# Antibody side chains at a helix and loop of a DUF4288 protein

The antibody Fv covered a helix, the loop following it and parts of nearby strands on a bacterial DUF4288 domain-containing protein. All structures and binding effects described here came from computation, and none was measured.

Target sequence: MQQNFYIAVLLYESAADAQDYQPLYEECFILVKAATREEAEKQAIAYAGQPYSYTNEYGEKITWSLKRIVDINKVLDDQLNGVSELYARHFRNYAAYRLFEPHLDGSL

Starting design: VH: EVQLVESGGGLVQPGGSLRLSCATSGFTIKENFMSWVRQAPGKGLVWIGEVIPNDNRTNYTPSLKDQFTISRDNAKNTLYLQMNSLRAEDTAVYYCTRALGGKRAGTSIFFDYWGQGTLVTVSS VL: DIQMTQSPSSLSASVGDRVTITCRASQDIDSYLNWYQQKPGKAPKLLIYYASKLESGVPSRFSGSGSGTDFTFTISSLQPEDIATYYCQQYFSQPTTFGQGTKLEIK

The two are predicted to dock like this:
Amino acid sequence: MQQNFYIAVLLYESAADAQDYQPLYEECFILVKAATREEAEKQAIAYAGQPYSYTNEYGEKITWSLKRIVDINKVLDDQLNGVSELYARHFRNYAAYRLFEPHLDGSL
Amino acid sequence: EVQLVESGGGLVQPGGSLRLSCATSGFTIKENFMSWVRQAPGKGLVWIGEVIPNDNRTNYTPSLKDQFTISRDNAKNTLYLQMNSLRAEDTAVYYCTRALGGKRAGTSIFFDYWGQGTLVTVSS
Amino acid sequence: DIQMTQSPSSLSASVGDRVTITCRASQDIDSYLNWYQQKPGKAPKLLIYYASKLESGVPSRFSGSGSGTDFTFTISSLQPEDIATYYCQQYFSQPTTFGQGTKLEIK
Repeated sequence: MQQNFYIAVLLYESAADAQDYQPLYEECFILVKAATREEAEKQAIAYAGQPYSYTNEYGEKITWSLKRIVDINKVLDDQLNGVSELYARHFRNYAAYRLFEPHLDGSL
Repeated sequence: EVQLVESGGGLVQPGGSLRLSCATSGFTIKENFMSWVRQAPGKGLVWIGEVIPNDNRTNYTPSLKDQFTISRDNAKNTLYLQMNSLRAEDTAVYYCTRALGGKRAGTSIFFDYWGQGTLVTVSS
Repeated sequence: DIQMTQSPSSLSASVGDRVTITCRASQDIDSYLNWYQQKPGKAPKLLIYYASKLESGVPSRFSGSGSGTDFTFTISSLQPEDIATYYCQQYFSQPTTFGQGTKLEIK
């Protein structure tokens, strides 16, 4: 069966045992080689694994877990050459994007 | 085609030892999570443990940890289960499995390929 | 260890019936739950992963739902080949654990 490249967009969420903890979110883009979108999704969920925990510098237990697979898109190119488009999405609210994106007006 | 074939099962006396083998083909054992799961007659499934891809580390169900040792031979593409101090309650069909697992968590997540199983009977 | 309790332990149903099996976790496991089918004399086969995702090649009459502690596995229209024992599995924490199984028979 033909193998394709997919980009899966994974959203992780942090949690802590502290009542006032503000969740941190991580958007992760992974390249998956699979025959189908469904197999790529399965591999992405497996990659995410079980919740992962550590103790931060304040003694709090921080747990990261998969919140959502946001998207899975097939990469158009079947071979990755010098310039290859991996992922693209459309949106309409540029003001929200600027406030979200740390490389523009956003902040962590 | 992915194949897993267990062997080495049989009758063993209480207190005895036995080593099971799982010959694999159609994939590279070194690069995959590999697990043993057992099922006593008429009972449910019990995960014994795993070996981690590209690593010699293993994880076990805690109550079984001292009794069982999982290892692999990457050159022979073979997984092993060493069983010691066997008791009647260890009578079961033993399955070799390949699992998909997460690089972030470093453990088996779901078991998508299973062998046919090999029966171990612990009886006087 | 996280205990997984299935209900019922066994059931009989007629071809065409809607079948529902439940699985309860001893603690919140989010959606880190899978379902397996084991036909008599065979190894288990993965059907549902991540609580509700259908494994490739599995008929659409099978479905899963739930999160947290309560999970449901459904066969929308029972077929003769669905005679099997069904198991849930949590992978929220080590060690991964299975439910005790639900044996499904055809009337």

The target's helix presented charged Glu41 and Lys42 ahead of Ile45, Ala46 and Tyr47, and its loop ran from Gly49 to Pro51. Antibody residues are labelled heavy or light and numbered sequentially along each chain; all others belong to the target. Each mutant was built on the best design so far and compared with it.

## 1. Heavy G101R and light K53V

Heavy Gly101 in CDR-H3 grazed target Ala46 and Tyr47, while light Lys53 in CDR-L2 formed a salt bridge with Glu41. Together, the changes were predicted to destabilize the complex severely and were dropped. The mutant could not be placed reliably on the target. Arginine may have crowded the helix, and valine cannot pair with a carboxylate, so either could have been responsible.

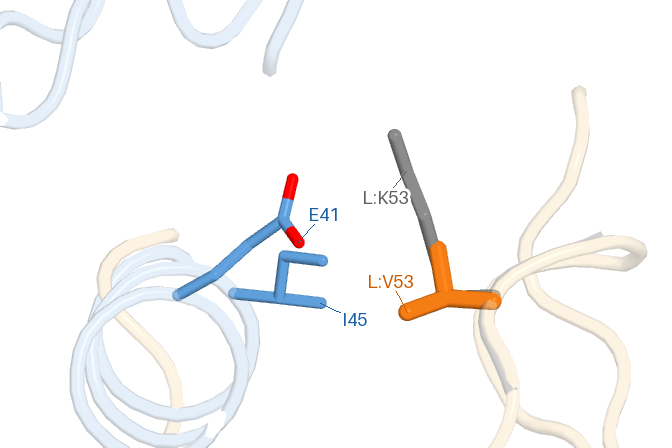
Light K53V, laid onto the earlier design's pose near target Glu41 and Ile45, with the old side chain gray, the new one orange and target residues blue. Here and below, any dashes link polar atoms that lie close in one sampled model; the text follows the consensus of the predictions, so the two can differ.

## 2. Light F92Y

Light Phe92 in CDR-L3 rested against target Pro51. Its replacement was predicted to be neutral and was not kept. Tyrosine made the same contact, suggesting that the aromatic ring served the proline and the hydroxyl added little.

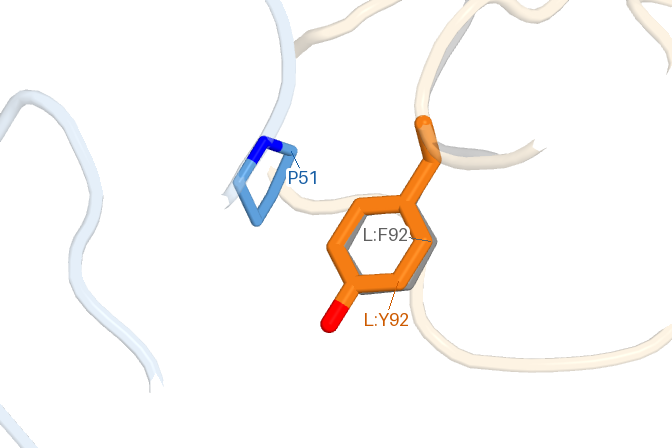
Light F92Y beside target Pro51.

## 3. Heavy G102E and light S93Q

Heavy Gly102 shared a backbone hydrogen bond with target Ala46, and light Ser93 brushed Gln50. The calculation disfavored this pair, which was discarded. Light Gln93 remained peripheral, while heavy Glu102 lay against Gly49 without the backbone bond. Although light Lys53 gained contact with Ile45, heavy Lys103 lost Tyr47, and heavy Arg104 lost both Tyr12 and its salt bridge to Glu26. The added side chain probably displaced this stretch of CDR-H3.

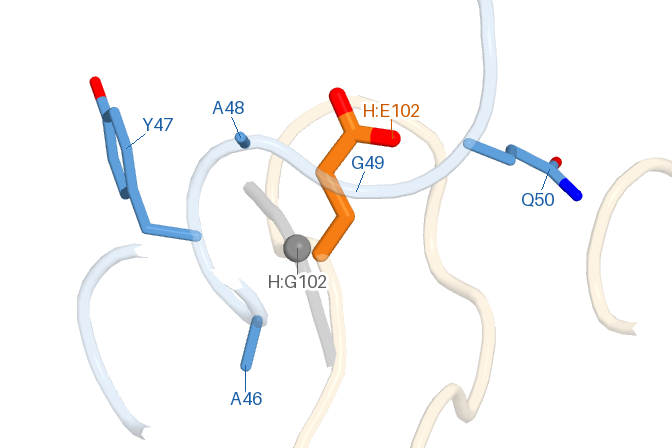
Heavy G102E near target Ala46, Tyr47 and Gly49.

## 4. Heavy R104Y and light K53H

Heavy Arg104 leaned on target Tyr12 and paired with Glu26, while light Lys53 paired with Glu41. Replacing both was expected to hurt binding, and the starting design stood. Heavy Tyr104 met Tyr52 instead, and heavy Ala105 lost Gln50. Light His53 hydrogen-bonded to Glu41 and touched Ile45. These new contacts apparently did not repay the loss of charge pairing with the target's glutamates.

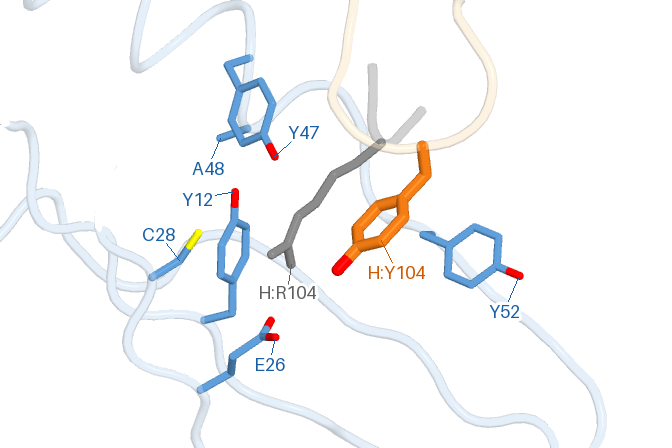
Heavy R104Y among target Tyr12, Glu26 and Tyr52.

## 5. Heavy K30N and light F92Y

Heavy Lys30 in CDR-H1 had no lasting target contact, and light Phe92 lay against Pro51. The combination was computed to make no appreciable difference and was set aside. Heavy Asn30 also stayed clear of the target, and light Tyr92 preserved the proline contact, leaving the interface much as before.

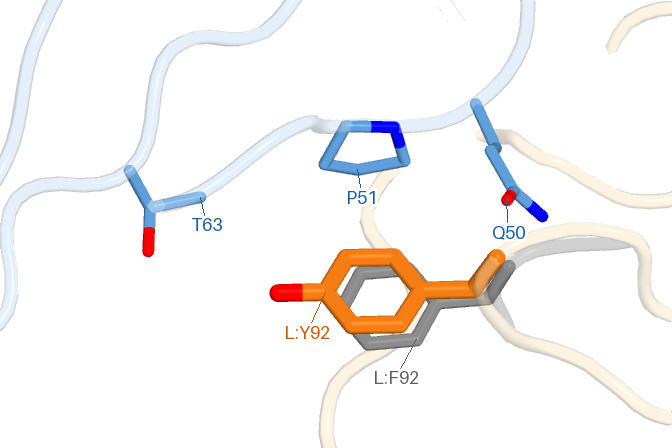
Light F92Y near target Gln50, Pro51 and Thr63.

## 6. Heavy G102H

This change alone replaced the glycine whose backbone bonded to target Ala46. It was predicted to be deleterious and was rejected. No dependable binding arrangement emerged. As with glutamate, the likely difficulty was fitting a side chain where the backbones met, or losing a conformation that glycine adopts easily.

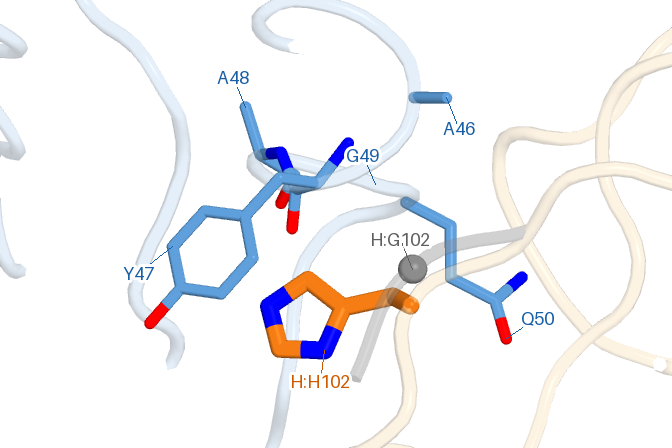
Heavy G102H near target Ala46, Tyr47 and Gly49.

## 7. Heavy G102R and light Y32H

Heavy Gly102 bonded to target Ala46, while light Tyr32 in CDR-L1 touched Pro51 and hydrogen-bonded to the Leu66 backbone. The mutant was computed to be strongly unfavorable and was dropped. Its placement was uncertain. Arginine plausibly caused the same crowding as other replacements of this glycine, and the shorter histidine may also have failed to reach Leu66.

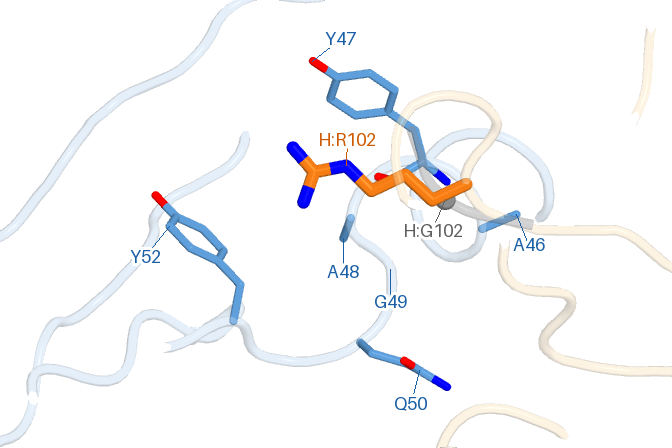
Heavy G102R near target Ala46, Tyr47 and Tyr52.

## 8. Light S93Q

Light Ser93 in CDR-L3 made only glancing contact with target Gln50. The calculation neither favored nor disfavored glutamine, so serine stayed. The longer side chain still only skimmed Gln50. This tolerance pointed to heavy G102E as the damaging change in mutant 3.

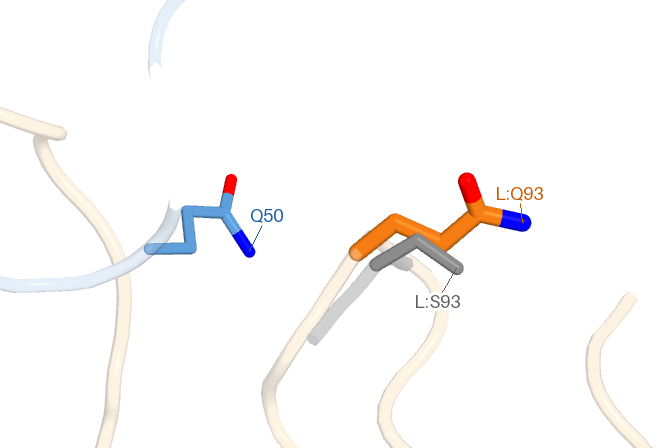
Light S93Q beside target Gln50.

## 9. Heavy I109K and light Y49A

Heavy Ile109 in CDR-H3 sat against target Gly49, and light Tyr49, a framework residue, covered Lys42 and Ile45. These changes were expected to hurt binding greatly and were not retained. The model gave no trustworthy complex. Lysine may have put a charge into a close nonpolar contact, while alanine removed a ring from the helix surface; their effects were not separated.

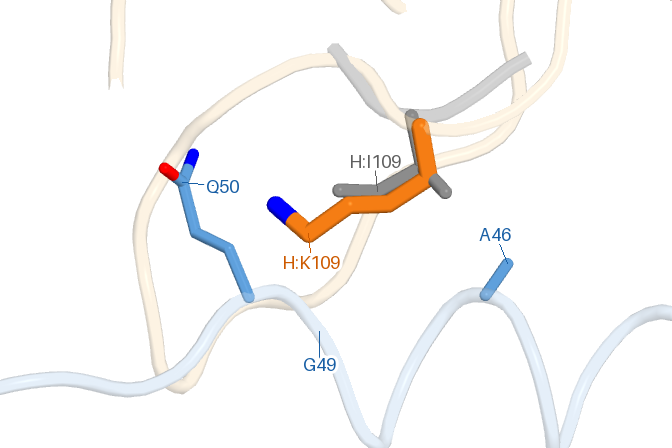
Heavy I109K near target Ala46, Gly49 and Gln50.

## 10. Light K53F and light Y91N

Light Lys53 paired with target Glu41, and light Tyr91 in CDR-L3 made a hydrogen bond to Gln50 involving backbone atoms. The mutant was predicted to destabilize the complex and was discarded. Light Asn91 kept that bond, and light Phe53 contacted Glu41 and Ile45 without charge pairing. Light Tyr32 gained a bond to the Gly49 backbone, but heavy Phe110 lost Ile45. The missing salt bridge or the smaller side chain at light position 91 could explain the decline.

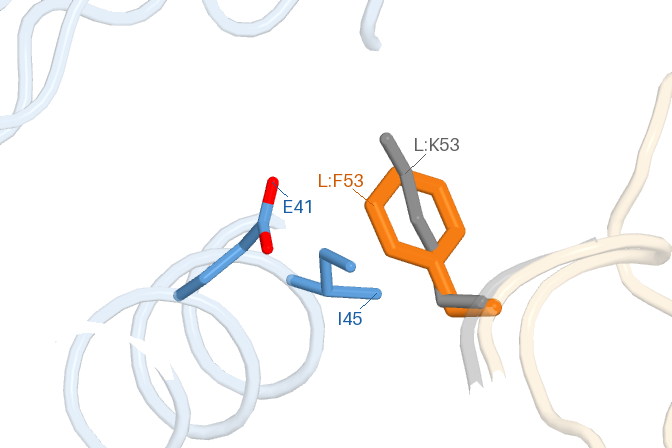
Light K53F beside target Glu41 and Ile45.

## 11. Heavy L100Y and heavy F110L

Both CDR-H3 residues lay against target Lys42 and Ala46, with heavy Phe110 also reaching Ile45. Changing them was computed to be unfavorable, and both were left as they had been. Heavy Tyr100 kept the leucine's partners, heavy Leu110 retained only Lys42, and heavy Ile109 picked up Ala46. The new pair may have fitted the helix less well, though neither change was examined alone.

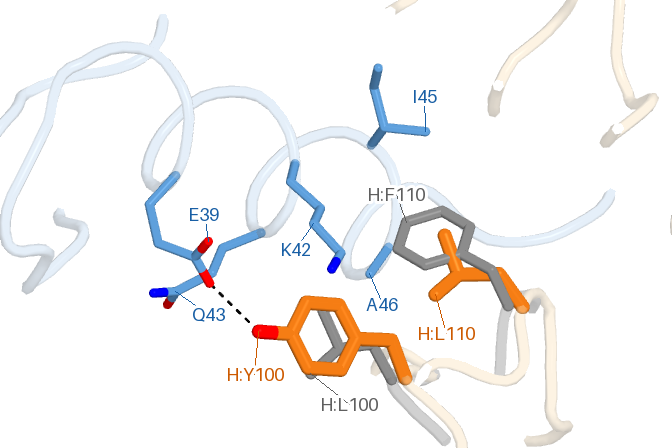
Heavy L100Y and F110L near target Lys42, Ile45 and Ala46.

## 12. Heavy G102K and light F92K

Heavy Gly102 supplied the backbone bond to target Ala46, and light Phe92 covered Pro51. The calculation strongly disfavored the lysines, which were dropped. It left the antibody's position unresolved. The result matched the other replacements of this glycine, and removing the ring from Pro51 may have added to the cost.

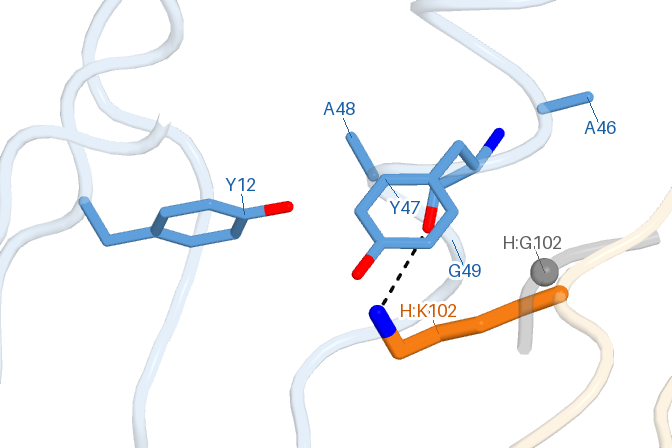
Heavy G102K near target Tyr12, Ala46 and Tyr47.

## 13. Heavy L100F and heavy F110E

Heavy Leu100 and Phe110 formed a nonpolar patch over target Lys42 and Ala46, extending to Ile45. The mutant was predicted to be highly deleterious, leaving the starting design in place. No reliable structure of the complex was obtained. Glutamate might have paired with Lys42, but burying its charge was probably costly, and the ring at heavy position 100 may have fitted poorly.

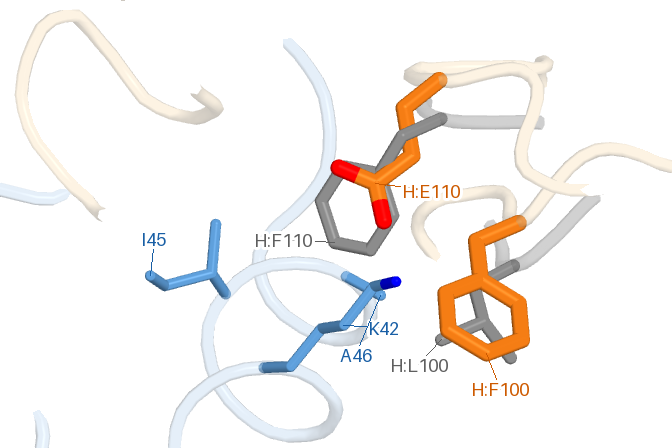
Heavy L100F and F110E near target Lys42, Ile45 and Ala46.

## 14. Heavy I109V and light S31K

Heavy Ile109 touched target Gly49, whereas light Ser31 in CDR-L1 had no consistent partner. The pair was predicted to stabilize the complex, and this mutant became the best design so far. Heavy Val109 contacted Ala46 as well as Gly49, and light Tyr91 also came against Gly49. The smaller side chain may have allowed closer seating. Light Lys31 made no persistent contact, but a longer-range electrostatic contribution could not be excluded.

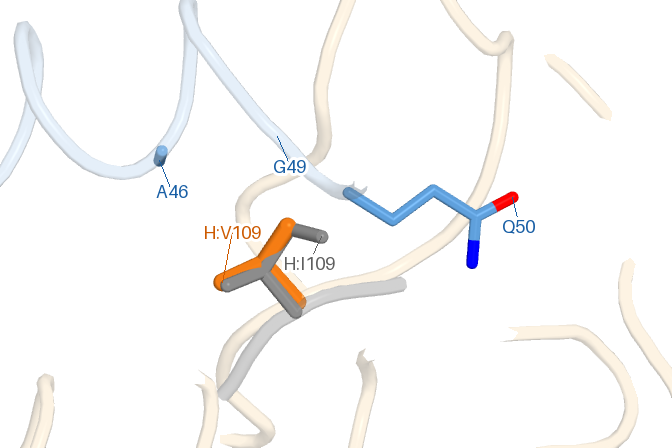
Heavy I109V near target Ala46, Gly49 and Gln50.

## 15. Light F92Y

Light Phe92 still rested on target Pro51 in the updated design. Tyrosine was again predicted to be neutral and was not adopted. It kept the contact, consistent with either ring suiting the proline.

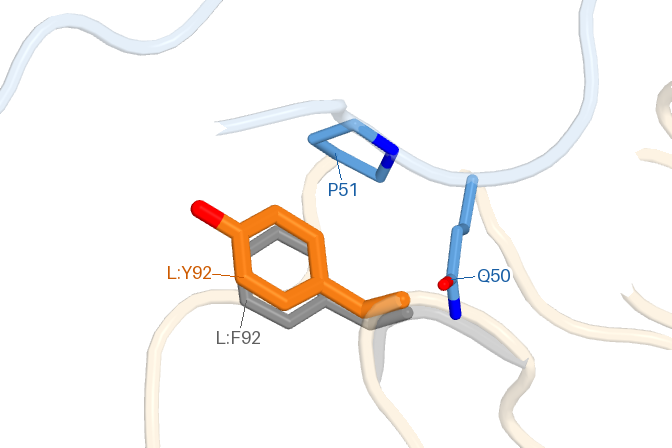
Light F92Y beside target Gln50 and Pro51.

## 16. Heavy F110M

Heavy Phe110 spanned target Lys42, Ile45 and Ala46. Methionine was expected to help binding and was carried forward. It contacted only Lys42, so the contacts did not explain the gain. A flexible, unbranched side chain may have fitted better along the lysine's hydrocarbon stem. Leucine had shown the same narrowed contact in mutant 11, so that narrowing alone was unlikely to explain the earlier decline.

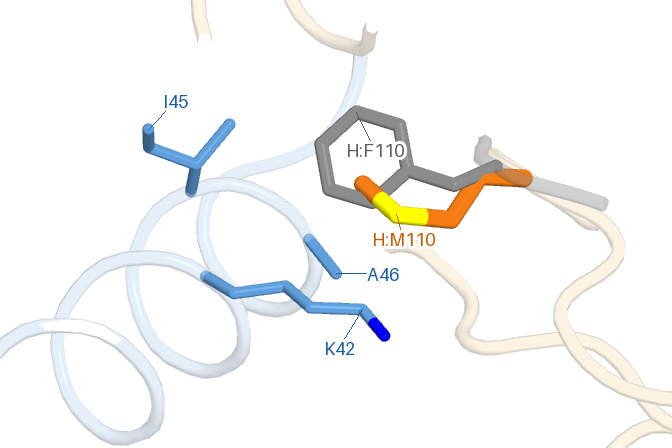
Heavy F110M near target Lys42, Ile45 and Ala46.

## 17. Heavy T107S and heavy D112E

In CDR-H3, heavy Thr107 lay against target Gln50. Heavy Asp112, which had initially formed a salt bridge with Lys42, now scarcely reached it. The pair was computed to be favorable, and both changes were retained. Heavy Ser107 only brushed Gln50, while heavy Glu112 lay along Lys42 and restored the salt bridge, despite approaching the like-charged Glu39. Glutamate's extra reach was a plausible cause, although serine's share was unknown.

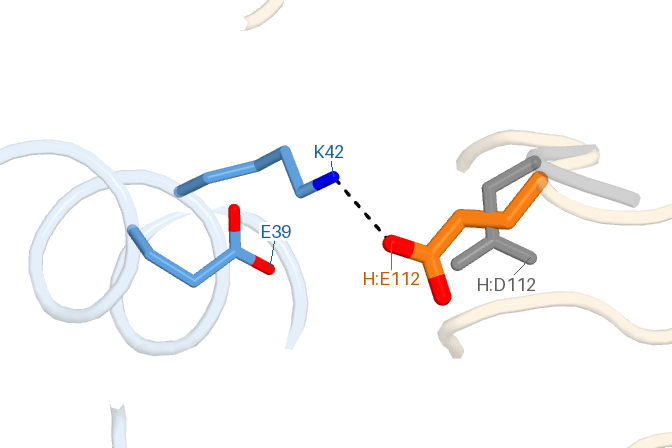
Heavy D112E near target Glu39 and Lys42.

## 18. Heavy A105T and light Y91W

Heavy Ala105 in CDR-H3 touched target Gln50, to which light Tyr91 made its backbone-mediated bond. The mutant was expected neither to help nor to hurt and was not kept. Heavy Thr105 hydrogen-bonded to Gln50 and reached Tyr52. Light Trp91 spread over Ile45, Gly49 and Gln50 but lacked the earlier bond. Gains and losses may have cancelled.

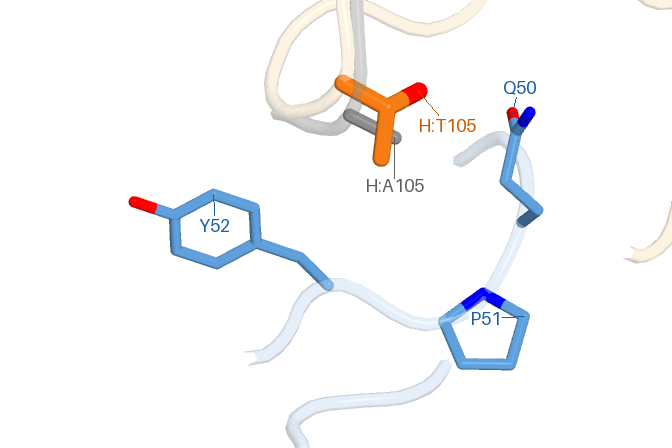
Heavy A105T near target Gln50, Pro51 and Tyr52.

## The resulting design and the target's preferences

The best design overall was mutant 17, which carried heavy T107S, I109V, F110M and D112E with light S31K. It was predicted to bind far better than the starting design, with a confidently modelled interface.

Final design: VH: EVQLVESGGGLVQPGGSLRLSCATSGFTIKENFMSWVRQAPGKGLVWIGEVIPNDNRTNYTPSLKDQFTISRDNAKNTLYLQMNSLRAEDTAVYYCTRALGGKRAGSSVMFEYWGQGTLVTVSS VL: DIQMTQSPSSLSASVGDRVTITCRASQDIDKYLNWYQQKPGKAPKLLIYYASKLESGVPSRFSGSGSGTDFTFTISSLQPEDIATYYCQQYFSQPTTFGQGTKLEIK

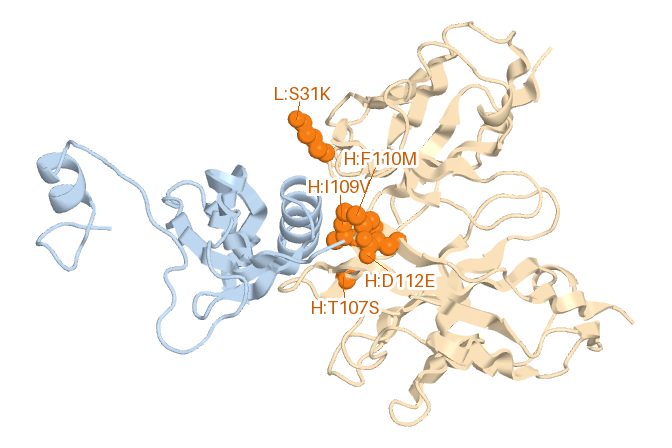
The whole final complex, with the target pale blue, the binder pale orange and side chains that differ from the start as orange spheres.

The predictions favored surrounding target Lys42 with both nonpolar and acidic groups: heavy Leu100, heavy Met110 and light Tyr49 along its side chain, and heavy Glu112 and light Glu55 at its charge. Near Ala46, they favored glycine at heavy position 102 for backbone pairing and a compact nonpolar residue at heavy position 109. Light Tyr49 and Tyr50 covered Ile45, and either phenylalanine or tyrosine at light position 92 suited Pro51. Target Glu26 and Glu41 appeared best served by the positive charges of heavy Arg104 and light Lys53.

The clearest thing to avoid was a side chain at heavy position 102. On the weaker evidence of paired changes, the predictions also argued against charges at heavy positions 109 and 110, rings at heavy position 100, removal of the salt bridges to the glutamates, and loss of the light-chain tyrosines at positions 32 and 49.